Engineer: The target is a phage tail protein from Enterobacteriaceae: MENYYYSPKENIFYPTSIRRLYEQANSWPSECTPVSDAIFEEFSDIPKGKQRIVGKDGMPALIDIPIKE

The starting nanobody, numbered sequentially along its chain, is: QVQLVESGGGSVQAGGSLRLSCAASGTTSSIYMMGWFRQAPGKEREGVAALNTNSGATYYADSVKGRFTVSLDNAKNTVYLQMNSLKPEDTALYYCAAIALVPRRGGASDVIAYWGQGTQVTVSA

A model of the two together, with the target as the first chain:
Amino acid sequence: MENYYYSPKENIFYPTSIRRLYEQANSWPSECTPVSDAIFEEFSDIPKGKQRIVGKDGMPALIDIPIKE
Amino acid sequence: QVQLVESGGGSVQAGGSLRLSCAASGTTSSIYMMGWFRQAPGKEREGVAALNTNSGATYYADSVKGRFTVSLDNAKNTVYLQMNSLKPEDTALYYCAAIALVPRRGGASDVIAYWGQGTQVTVSA
């Protein structure tokens, strides 16, 4: 059992430990997938100059923050 | 970081009452929900009660509705669980949890749960 879920609709990680309580409160995301600790660690600690987006496969990805002008 | 300290556990006979307390300290401004979970030996940890710290909305597991009440003292960042009409089935290690929406670099946010060490509740027949 994984410790985290990723919601591509919200671009938010959720801890598995609160899932049942959140379901009872209608607060658990409707479309989410369990992810490894490694994925959570890599994409929750975002480097300078990067932002997290939802990748084409529905998994998190990092891109450079766009420079305006 | 959020630190949570539970108190108020103990032993009581069936039909009795206990009041658990959980004091939060540290970076508490991002907390939007506090609650109680429990785990009996050999069982999965289960949610018991929770409170939205902004709206005051409360949520209860079916097994405790009408017997347990969760409440919040905003001035002390302390959540309480009043447990009435206790049953032997309520015997468990009770954990306080704080749930925060933690900002990440670049405008992202994540839901993070912080946990206390737990306080034992034992209900004898």

Analyst: All structures and shifts in binding discussed here are computed predictions, with no measurement to confirm them.

Engineer: What does Ser29Asp do in the binder's CDR1?

Analyst: It is predicted to be neutral. Neither serine nor aspartate keeps a steady contact with the target, so the added negative charge has no obvious partner. The starting design remains the reference.

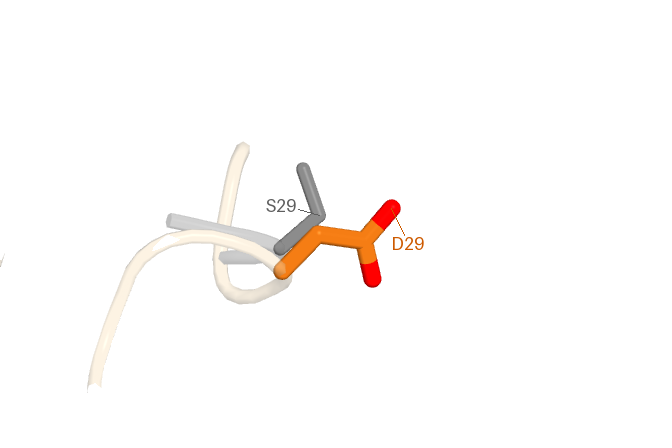
Ser29Asp, with no target residue near enough to draw; in close-ups the old side chain is gray, the new one orange and target residues blue. Each close-up shows one of several predicted models, with close polar atoms joined by dashes; a bond that most other predictions lack is treated as absent in the text.

Engineer: And Arg105Ile, in CDR3?

Analyst: Predicted affinity decreases sharply. The arginine hydrogen-bonds to the backbone of target Ile46 and lies along the loop formed by Ile46, Pro47 and Lys48. The mutant cannot be placed with confidence, but isoleucine plausibly lacks both the reach and the side-chain hydrogen-bond donors this loop calls for.

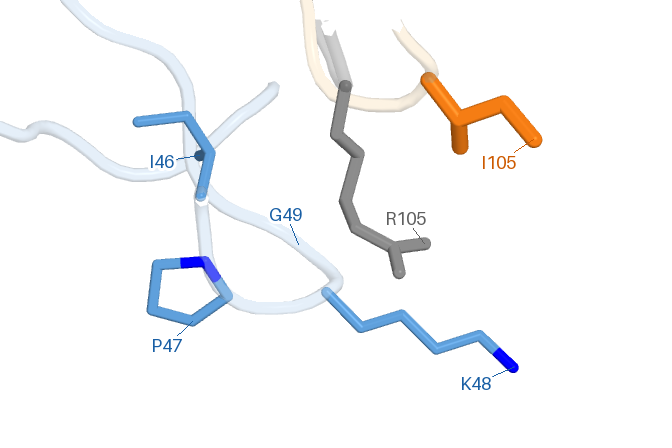
Arg105Ile beside target Ile46, Pro47, Lys48 and Gly49.

Engineer: How does Val111Asp fare, further along CDR3?

Analyst: It is expected to be a much weaker binder. The valine pairs backbone to backbone with target Phe13 and rests against Tyr14 and Pro15 on the same strand. The mutant's pose is uncertain, though burying a charge against those rings would probably be costly.

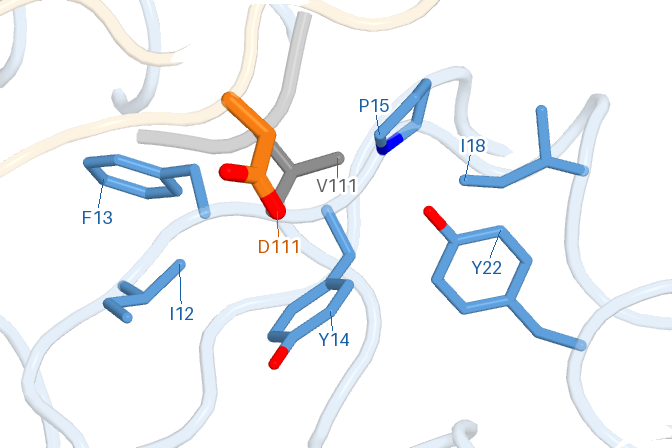
Val111Asp laid onto the earlier design's pose, with target Ile12, Phe13, Tyr14, Pro15, Ile18 and Tyr22.

Engineer: What about Val111Thr?

Analyst: That mutant falls far behind in the prediction, also without a reliable pose. Threonine has nearly valine's shape, with a hydroxyl replacing a methyl. Together with the aspartate result, this suggests that the spot beside target Tyr14 and Pro15 needs a nonpolar side chain. Val111 stays.

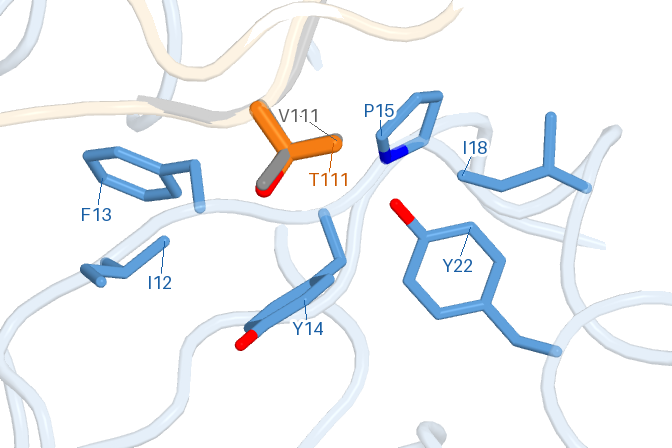
Val111Thr with target Ile12, Phe13, Tyr14, Pro15, Ile18 and Tyr22.

Engineer: What happens with Tyr59Val in CDR2?

Analyst: Predicted affinity is about the same. Tyrosine touches Ala25 on a target helix, while valine touches both Ala25 and Leu21. A smaller nonpolar group seems to serve this surface equally well, and the reference keeps its tyrosine.

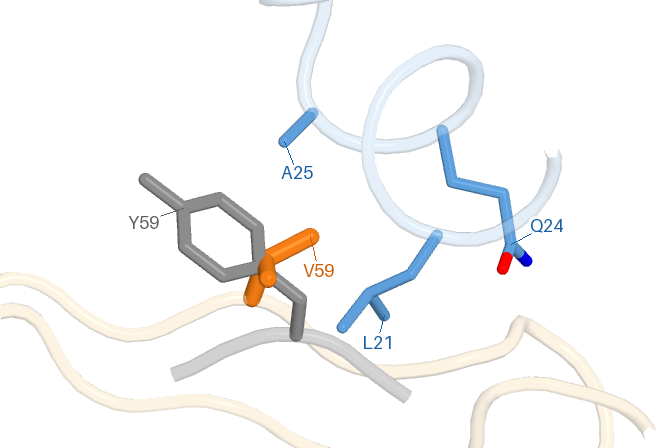
Tyr59Val near target Leu21, Gln24 and Ala25.

Engineer: And Tyr32His, back in CDR1?

Analyst: It comes out ahead in the prediction and becomes the reference. The binder's tyrosine both hydrogen-bonds to target Tyr22 and packs against it. Histidine keeps the hydrogen bond but loses the packing. A smaller side chain may sit more comfortably here, although the contacts alone do not explain the gain.

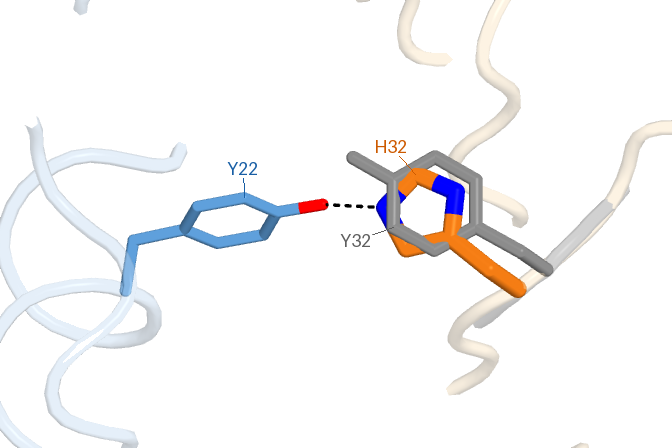
Tyr32His next to target Tyr22.

Engineer: What about His32Thr together with Ser109Arg in CDR3?

Analyst: This mutant is expected to be a stronger binder, and both changes enter the reference. Thr32 gives up the hydrogen bond to target Tyr22 and only grazes it. Arg109 makes the same backbone hydrogen bond to target Arg52 that serine does. Nothing in these contacts accounts for the improvement, and because the changes come together, neither can take the credit.

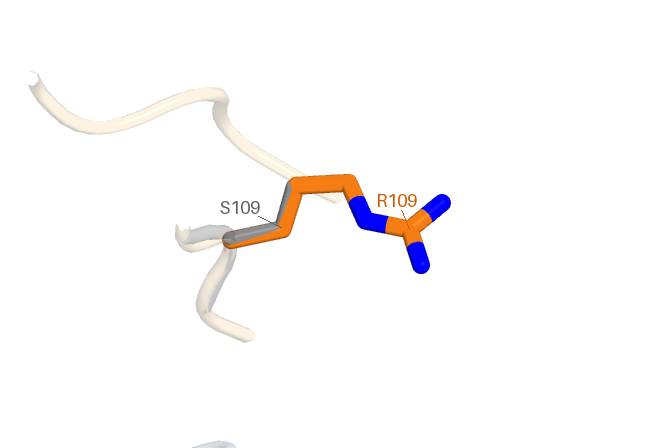
Ser109Arg, with no target residue close enough to be drawn.

Engineer: How does Asp110Trp do in CDR3?

Analyst: It is far less likely to bind, by the model. The aspartate hydrogen-bonds to the backbone of target Phe13, packs against that residue and forms a salt bridge with target Arg52. Tryptophan has no trustworthy pose, but it is much bulkier and cannot supply the negative charge.

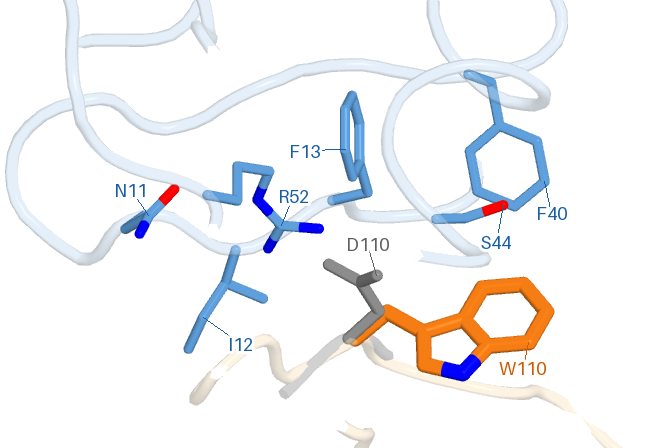
Asp110Trp with target Asn11, Ile12, Phe13, Phe40, Ser44 and Arg52.

Engineer: What does Ser29Asp do on the current reference?

Analyst: The prediction is again essentially unchanged. Even with threonine at nearby binder position 32, neither residue at 29 has a lasting contact with the target. Serine stays.

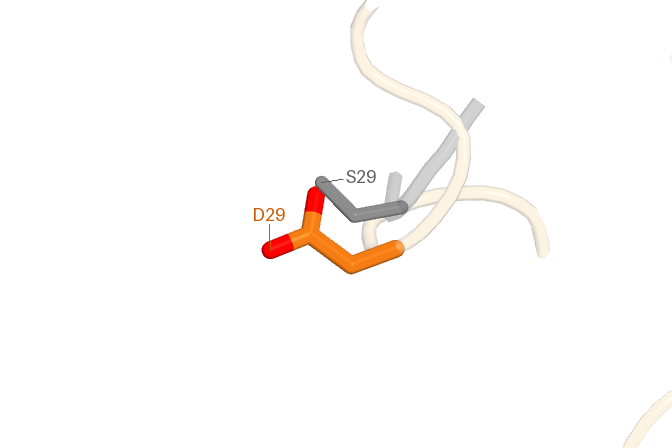
Ser29Asp, with no target residue within drawing distance.

Engineer: And Ala113Val, in CDR3?

Analyst: Predicted affinity increases, making this mutant the reference. Alanine only brushes target Pro15, Ser17 and Ile18, whereas valine packs against Pro15 and Ile18. Its extra methyl groups probably fill space on this hydrophobic patch. Elsewhere, binder Tyr59 gains contact with target Leu21, which may also contribute.

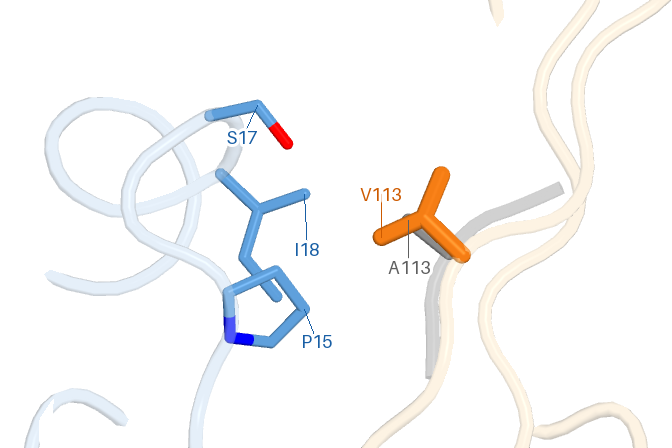
Ala113Val beside target Pro15, Ser17 and Ile18.

Engineer: What is the effect of Arg109Gln?

Analyst: The change is predicted to be neutral. Glutamine retains the hydrogen bond to target Arg52, which uses the binder's backbone. The positive charge at 109 therefore seems dispensable, though arginine remains in the reference.

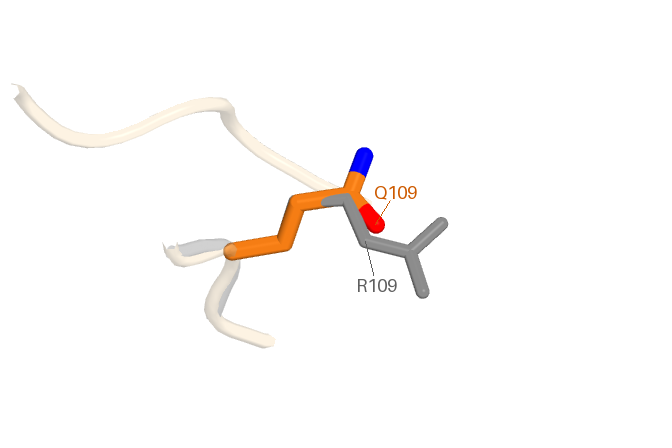
Arg109Gln, with no target residue near enough to show.

Engineer: How about Asp110Leu?

Analyst: It is predicted to be strongly deleterious, and no dependable pose emerges. Leucine is much closer to aspartate in size than tryptophan is, so bulk alone is an unlikely explanation. Its side chain can neither hydrogen-bond to the backbone of target Phe13 nor form a salt bridge with Arg52.

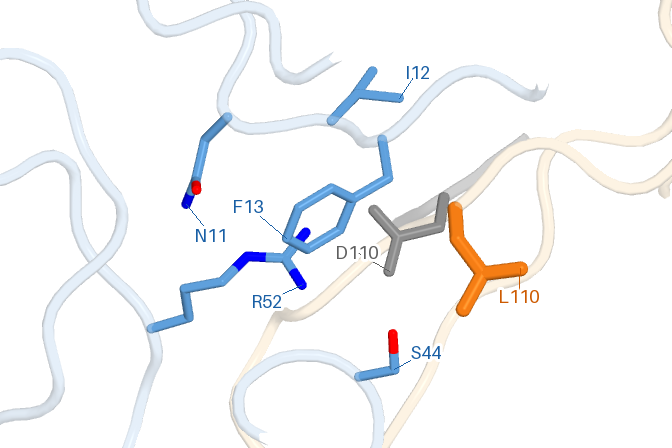
Asp110Leu with target Asn11, Ile12, Phe13, Ser44 and Arg52.

Engineer: And Asp110Ser?

Analyst: Predicted affinity decreases steeply, with the pose again in doubt. Serine is small and polar, but shorter than aspartate and uncharged. All three replacements remove the carboxylate, which suggests that this group is what target Phe13 and Arg52 need. Asp110 stays.

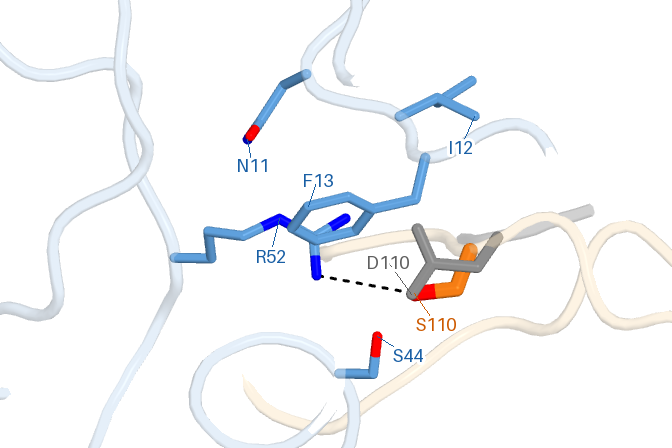
Asp110Ser with target Asn11, Ile12, Phe13, Ser44 and Arg52.

Engineer: What does Ile112Phe do in CDR3?

Analyst: The mutant is expected to be a far weaker binder. Isoleucine packs against Phe40 on a target helix, while phenylalanine makes only glancing contact with Phe40 and Pro15. Binder Tyr59 also loses its contact with target Leu21, and binder Arg104 its packing against target Ser44. The larger, flat ring may fit poorly and shift the wider interface.

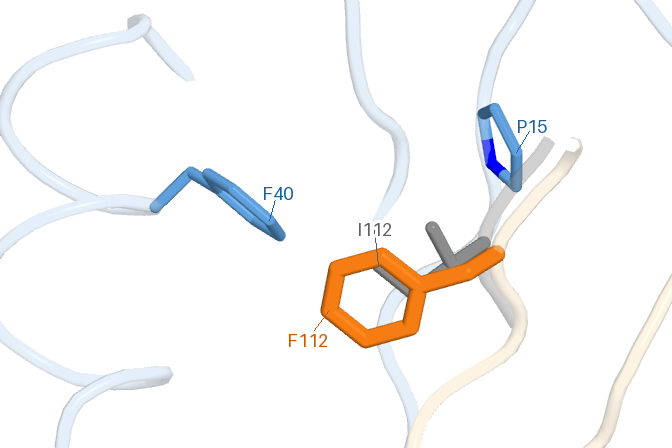
Ile112Phe near target Pro15 and Phe40.

Engineer: How does Arg109Trp compare?

Analyst: It comes out level in the prediction, so the reference holds. The backbone hydrogen bond to target Arg52 persists. With arginine, glutamine and tryptophan all faring alike, this position appears to contribute through its main chain.

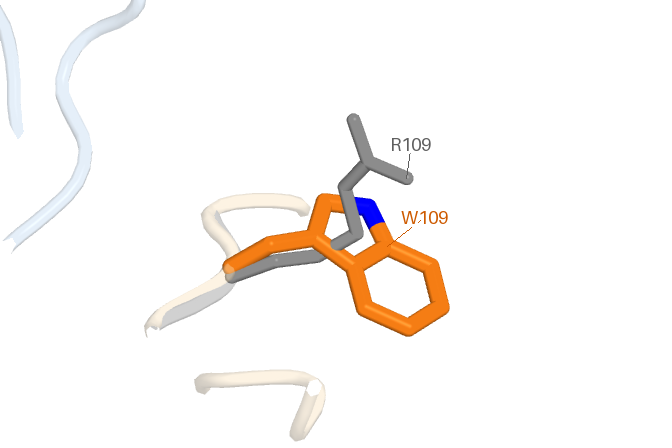
Arg109Trp, with no target residue close enough to appear.

Engineer: And Tyr59Phe?

Analyst: By the model, it is about as likely to bind as the reference. Both rings lie against target Leu21, Gln24 and Ala25, so the hydroxyl seems to add little. This fits the earlier tolerance of valine, and tyrosine is retained.

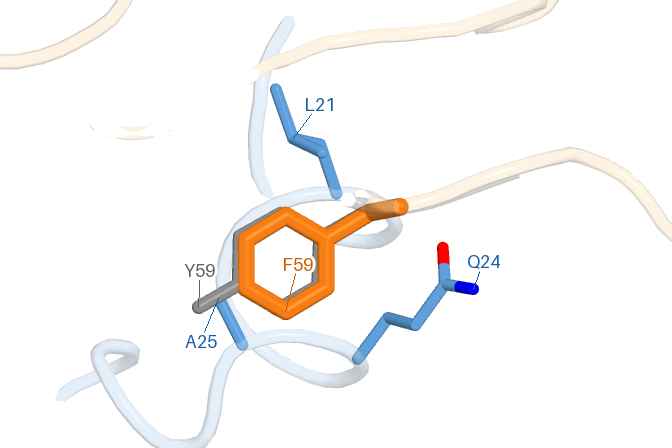
Tyr59Phe against target Leu21, Gln24 and Ala25.

Engineer: Which design is best overall?

Analyst: The one carrying Tyr32Thr, Ser109Arg and Ala113Val relative to the start. It is expected to be a much stronger binder than the starting design, and its interface is modelled with confidence. Its sequence is: QVQLVESGGGSVQAGGSLRLSCAASGTTSSITMMGWFRQAPGKEREGVAALNTNSGATYYADSVKGRFTVSLDNAKNTVYLQMNSLKPEDTALYYCAAIALVPRRGGARDVIVYWGQGTQVTVSA

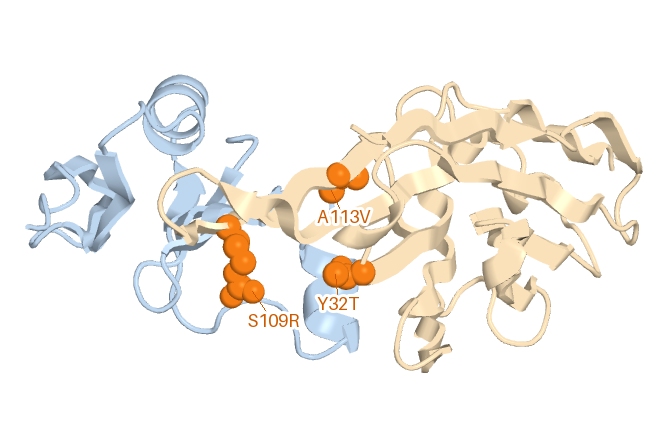
The whole final complex, with the target pale blue, the binder pale orange and side chains that differ from the start as orange spheres.

Engineer: What does this target want from a binder?

Analyst: The predictions favor a closely fitted CDR3. It needs a long hydrogen-bond donor, Arg105, for the target loop at Ile46, and a carboxylate, Asp110, for target Arg52 and the Phe13 backbone. Branched nonpolar side chains follow: Val111 against target Tyr14 and Pro15, Ile112 against Phe40, and Val113 against Pro15 and Ile18.

Binder Met33, Phe37, Ala50 and Ile99 add nonpolar cover across target Ile18, Leu21 and Tyr22, though their importance is untested. At binder position 32, the favored designs carry something smaller than tyrosine, while 29, 59 and 109 tolerate the replacements tried. The predictions argue against a short hydrophobic residue at 105, removing the carboxylate at 110, a polar group at 111 and a bulky ring at 112.